Q: The target is a Yqey-like protein from Alphaproteobacteria: MLRNKFKNELSDAMKAKDTIRVSTVRLILAAIKDRDLESKRKGNGDLISDSNILDILAKMVKQRNETAKVYEKAGRNELAESEYKEIEVINAFMPKMLTKLELEKIIEESIKIIDAKTLRDLGKVISKIKEDYTGRCDFADVSQMVRERLEG

The starting design is a 66-residue minibinder: GMQAIIREYRELAKKIKKAGNPVFLDKIAALGDMIQESQEFGTHSLAELRKDLDALREADEVYAAW

Structure prediction before any mutation:
């Protein structure tokens, strides 16, 4: 499903003459193509999954942040801004990270559903949240927040 | 012309692949796709390709010098 979204987005960006969005979607499609070819060579199937595509996007964001910092250190802020604009486009395709408020609500609901009362229940609560929200939150943060609620 | 762009692309791609920088590997692959699409379907002008190639070369040079 995600690969069709990128193809549609490329068409829309070209119609809107949004050059940064066109170039960024092309970067995404090229990265997917390379991973599809690698998967085919290994005999694991022709096309990578949507989950693998999301991993690619997360990696692209991390690498661009690192590169932007190099450009800033070199005094080339215009090159750094180009990287940040690409990050903006990539982030639009990733699942929204849960806000702290959204995460607090999910934690409260998960605690209620499991009837969690003590730190013995911590792993159950975290496992419940992982089922639905992997990739949308930092589980070190989740663990701390759940611990605080079960202790306090 | 197109032949000059392809020659310069291949030289830049060889340099980038040898250095192994992941961001530039992504960018060089995308530029290669644009060149191929333009050869097959005329989707991009020579001026667009030249602009993108020169921009990538400069970005790589700034990154490598640091």

How does it sit?

A: All structures and outcomes here are computed predictions, not measurements. The binder's second helix lays Pro22 and Val23 against target Gln63, while its Asp26, Lys27, Asp33 and Glu37 form salt bridges. Its third helix and tail cover target Val70, Tyr71, Arg76 and Leu79.

Q: The first trial changes binder phenylalanine 24 to serine and alanine 59 to valine. Phe24, in the second helix, grazes target Tyr71, and Ala59, in the third, makes a backbone hydrogen bond to it. Which direction does binding move?

A: Nowhere; the prediction stays about flat. Ser24 has no lasting contact, and Val59 rests against target Tyr71. The starting design remains the template, the best so far, on which each trial builds.

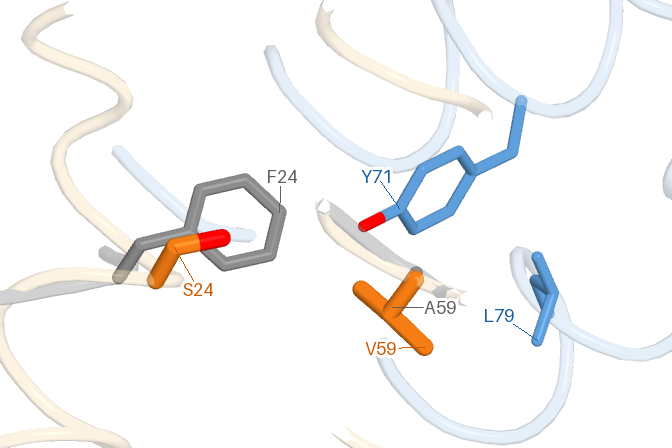
Phenylalanine 24 to serine and alanine 59 to valine near target Tyr71 and Leu79, with old side chains gray, new ones orange and target residues blue. In every panel, a dashed line is a polar contact in that particular model; only those that persist from model to model count as bonds in the text.

Q: Binder Asp26 forms a salt bridge with target Arg64. Which way does changing aspartate 26 to glutamine shift affinity?

A: Upward; predicted affinity rises. Gln26 hydrogen-bonds to both target Gln63 and Arg64, so a longer, neutral amide probably suits this spot by reaching a further partner. This becomes the template.

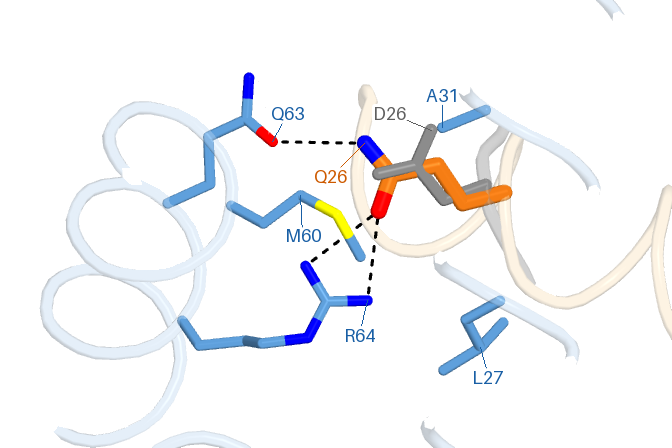
Aspartate 26 to glutamine, near target Met60, Gln63 and Arg64.

Q: His44, in a binder loop, brushes target Arg26. Where does affinity move with histidine 44 to glutamine?

A: It is expected to stay put. Gln44 makes no steady contact, suggesting a peripheral position. The template stands.

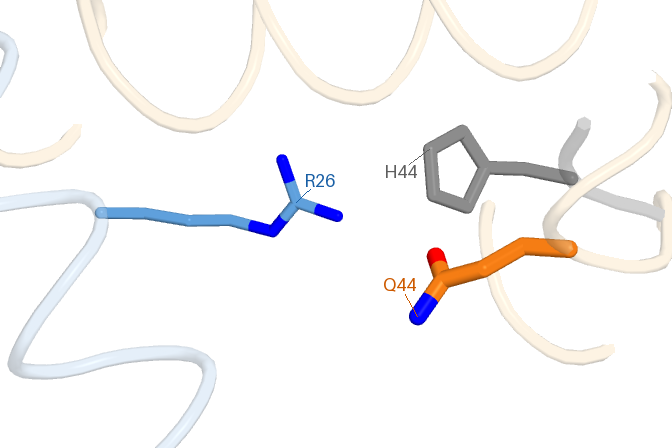
Histidine 44 to glutamine, near target Arg26.

Q: Binder Val23 nestles against target Gln63 and Arg64. Does valine 23 to isoleucine undermine what the template does well?

A: Yes, modelled binding weakens. Ile23 keeps those partners, but binder Pro22 leaves target Gln63, and binder Lys27 sits near the similarly positive target Arg64. The extra bulk may nudge the helix, and Val23 stays.

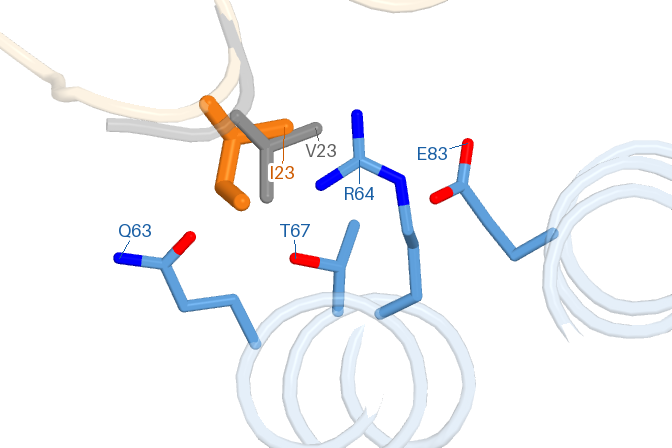
Valine 23 to isoleucine, near target Gln63, Arg64 and Thr67.

Q: Binder Glu58 pairs with target Arg76, beside Ala59's backbone bond to target Tyr71. Which direction does binding move with glutamate 58 to asparagine and alanine 59 to tyrosine?

A: Downward, in the prediction, so neither is kept. Tyr59 adds packing against target Tyr71 and Leu79, but Asn58 finds no steady partner. The lost salt bridge may outweigh that packing, though the effects aren't separated.

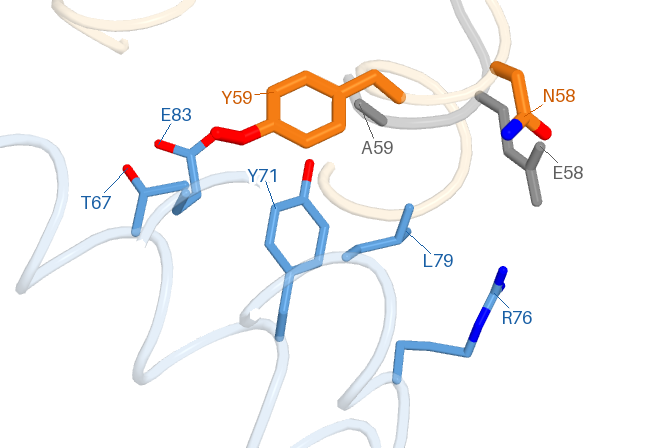
Glutamate 58 to asparagine and alanine 59 to tyrosine, near target Tyr71, Arg76 and Leu79.

Q: Binder Val23 lies against target Gln63 and Arg64, while binder Glu37 now only skims target Arg26. Which way do valine 23 to alanine and glutamate 37 to arginine shift affinity?

A: Predicted affinity drops sharply, and the template stays. No reliable bound arrangement emerges, so contacts can't explain it. Alanine offers less packing surface, and arginine might repel target Arg26.

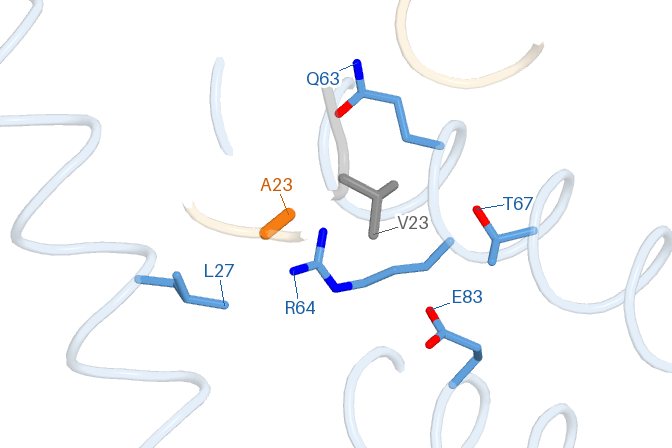
Valine 23 to alanine, near target Gln63, Arg64 and Thr67.

Q: Binder Met34 also skims target Arg26. Where does affinity move with methionine 34 to glutamate plus, at that same packed valine, valine 23 to glutamate?

A: Far downward, as computed, and both are dropped. The binder's placement is uncertain, but burying a charge at position 23 could be costly.

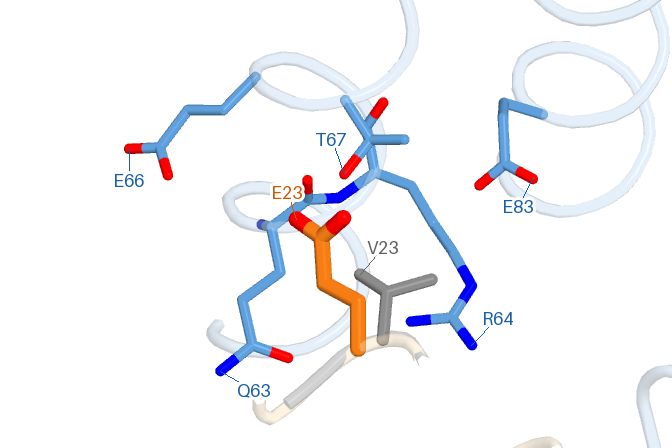
Valine 23 to glutamate, overlaid on the earlier design's pose near target Gln63, Arg64 and Glu83.

Q: Binder Asp60, in the third helix, grazes target Tyr71, and the tail's Trp66 covers target Val70, Lys73 and Ala74. Do aspartate 60 to phenylalanine and tryptophan 66 to glutamine undermine the template?

A: No, they build on it, improving predicted binding, and both enter the template. Phe60 only grazes target Tyr71 and Gln66 brushes target Ala74, while binder Phe24 settles against target Thr67. These contacts don't clearly explain the gain, and neither replacement can be credited alone.

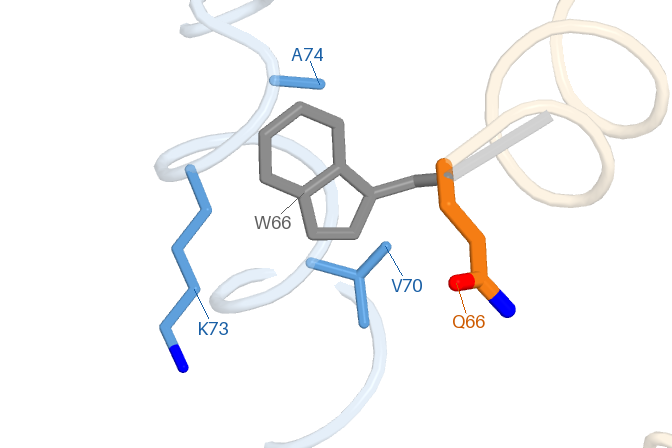
Tryptophan 66 to glutamine, near target Val70, Lys73 and Ala74.

Q: Binder Val62 sits among target Tyr71, Arg76 and Leu79. Which direction does binding move with valine 62 to glutamate?

A: Nowhere much, by the prediction, so Val62 stays. Glu62 keeps the packing and adds a salt bridge to target Arg76. The cost of stripping water from the charge may cancel the benefit.

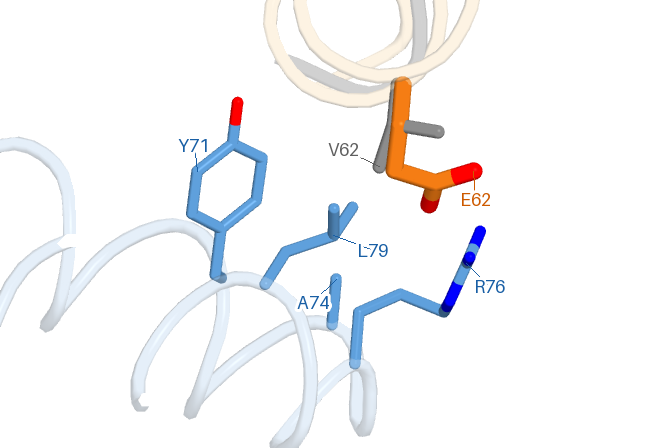
Valine 62 to glutamate, near target Tyr71, Arg76 and Leu79.

Q: Binder Phe24 meets target Thr67, and binder Lys27 lies along target Leu27 while pairing with Glu83 and Glu86. Which way do phenylalanine 24 to tyrosine and lysine 27 to tyrosine shift affinity?

A: Steeply downward, as modelled, so the template holds. There is no trustworthy complex to inspect, but removing the positive charge that faces those glutamates is a plausible cause.

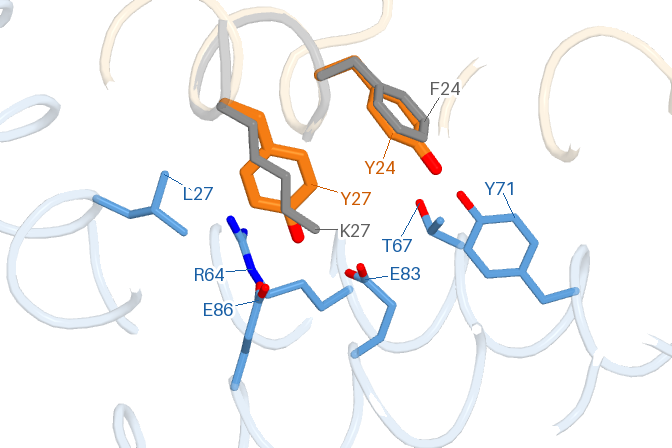
Phenylalanine 24 to tyrosine and lysine 27 to tyrosine, overlaid on the earlier design's pose near target Thr67, Glu83 and Glu86.

Q: Binder Ala59 has its backbone bond to target Tyr71, and binder Tyr63 spans target Thr67, Val70 and Tyr71. Where does affinity move with alanine 59 to leucine and tyrosine 63 to asparagine?

A: It is predicted to fall, and neither carries forward. Leu59 adds packing with target Tyr71 and Leu79, but Asn63 retains only Tyr71, and binder Val23 and Phe24 lose contacts too. Losing the broad ring may loosen the fit.

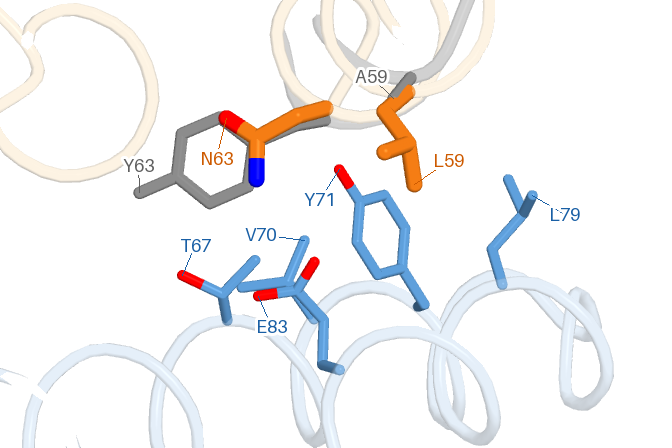
Alanine 59 to leucine and tyrosine 63 to asparagine, near target Thr67, Val70, Tyr71 and Leu79.

Q: Binder Phe24 still meets target Thr67, while binder Asp33 now only brushes target Ala30 and Lys33. Do phenylalanine 24 to leucine and aspartate 33 to tyrosine undermine the template?

A: No, computed binding strengthens, and both join it. Tyr33 lies across target Ala30, Lys33 and Asp34, hydrogen-bonding to Asp34. Leu24 just grazes target Tyr71, while binder Asn21 and Val23 gain contact with target Thr67. A ring with a polar tip probably suits the patch around Asp34, though Leu24 may contribute.

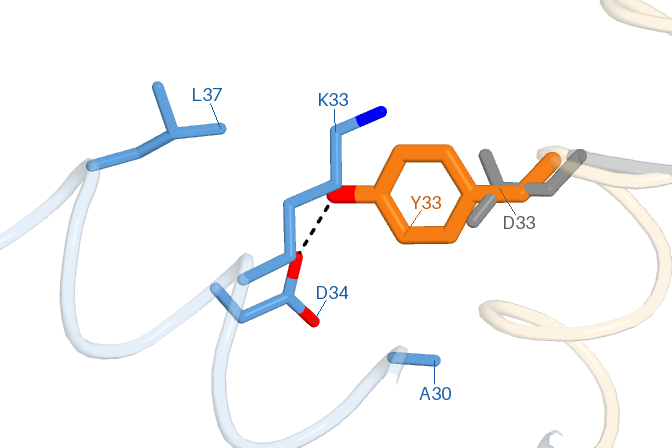
Aspartate 33 to tyrosine, near target Ala30, Lys33 and Asp34.

Q: With Tyr33 on that patch, binder Ala30 rests on target Leu27. Which direction does binding move with alanine 30 to histidine and tyrosine 33 to tryptophan?

A: Downward, in the prediction, leaving the template unchanged. His30 touches target Arg26 and Leu27, but Trp33 holds no contact, and binder Met34 leaves Arg26. Tryptophan lacks the hydroxyl and may fit poorly, or histidine may crowd the helix.

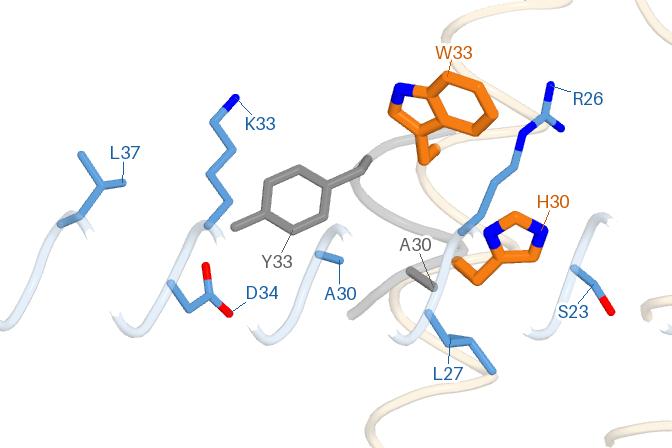
Alanine 30 to histidine and tyrosine 33 to tryptophan, near target Arg26, Leu27 and Asp34.

Q: Binder Glu58 pairs with target Arg76, and binder Tyr63 now leans on target Val70. Which way do glutamate 58 to tryptophan and tyrosine 63 to leucine shift affinity?

A: Expected affinity falls a long way, so neither is kept. The binder can't be placed with confidence; perhaps losing both salt bridge and tyrosine unseats the third helix.

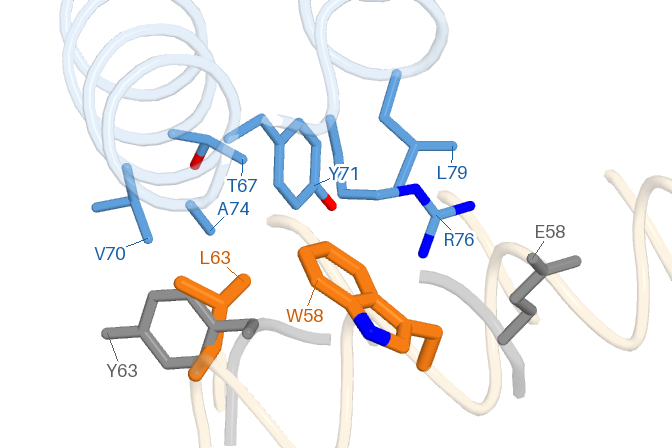
Glutamate 58 to tryptophan and tyrosine 63 to leucine, near target Val70, Tyr71 and Arg76.

Q: Binder His44 still brushes target Arg26. Where does affinity move with histidine 44 to glutamate?

A: Predicted affinity stays about level, and His44 remains. Glu44 finds no steady partner, and a salt bridge from binder Glu48 to target Arg26 disappears, apparently at little cost.

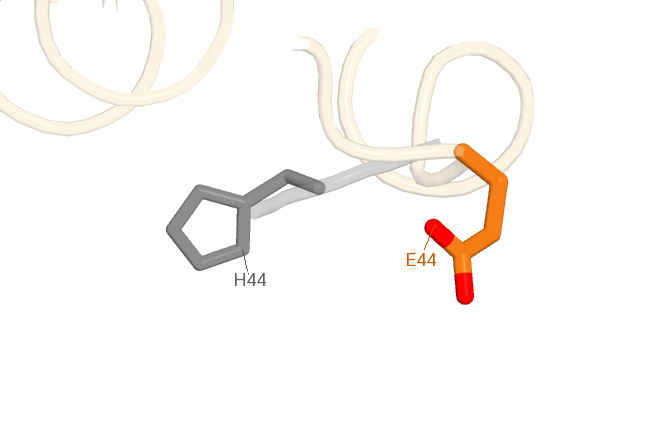
Histidine 44 to glutamate, with the old binder overlaid on the new pose.

Q: Binder Val23 fits against target Gln63, Arg64 and Thr67, and binder Glu58 holds target Arg76. Do valine 23 to leucine and glutamate 58 to lysine undermine the template?

A: Yes, modelled binding is far weaker, and both are dropped. Leu23 trades target Thr67 for Glu83, and Lys58 puts a positive charge beside target Arg76. Repulsion and altered packing could both contribute.

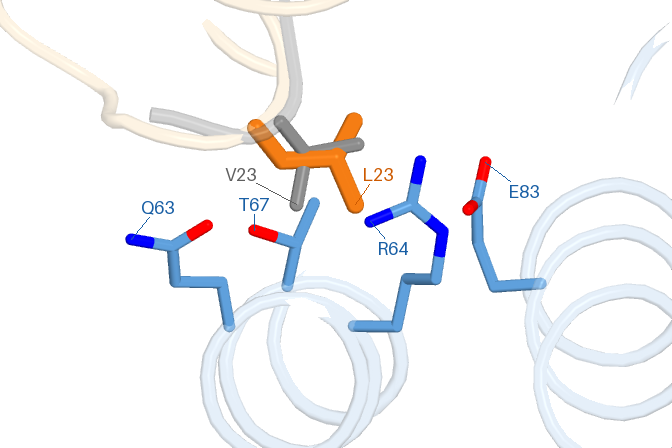
Valine 23 to leucine, near target Gln63, Arg64, Thr67 and Glu83.

Q: Which design comes out best overall?

A: The template carrying Leu24, Gln26, Tyr33, Phe60 and Gln66. It is predicted to bind far better than the start, with a confidently modelled interface: GMQAIIREYRELAKKIKKAGNPVLLQKIAALGYMIQESQEFGTHSLAELRKDLDALREAFEVYAAQ

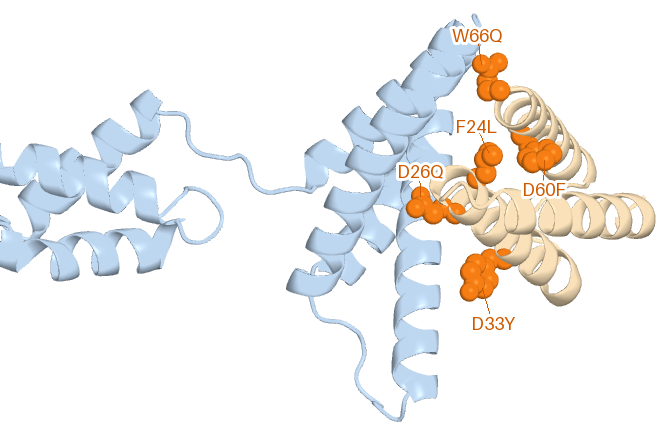
The final complex, with the target pale blue, the binder pale orange and side chains that differ from the start as orange spheres.

Q: What does this target want from a binder?

A: On the second helix, the predictions favor a compact valine at 23 and a glutamine at 26 against target Gln63 and Arg64, a positive Lys27 facing target Glu83 and Glu86, and a tyrosine at 33 reaching target Asp34. On the third, they favor a negative Glu58 opposite target Arg76 and an aromatic Tyr63 over target Val70. Binder position 62 accepts valine or glutamate, and loop position 44 seems to matter little.

They disfavor resizing or charging Val23, removing the charge partners at 27 and 58, and enlarging 30 and 33 together, while extra bulk at 59 shows no benefit. Only positions 23, 26, 44 and 62 are tested singly, so the other preferences are inferred from paired replacements.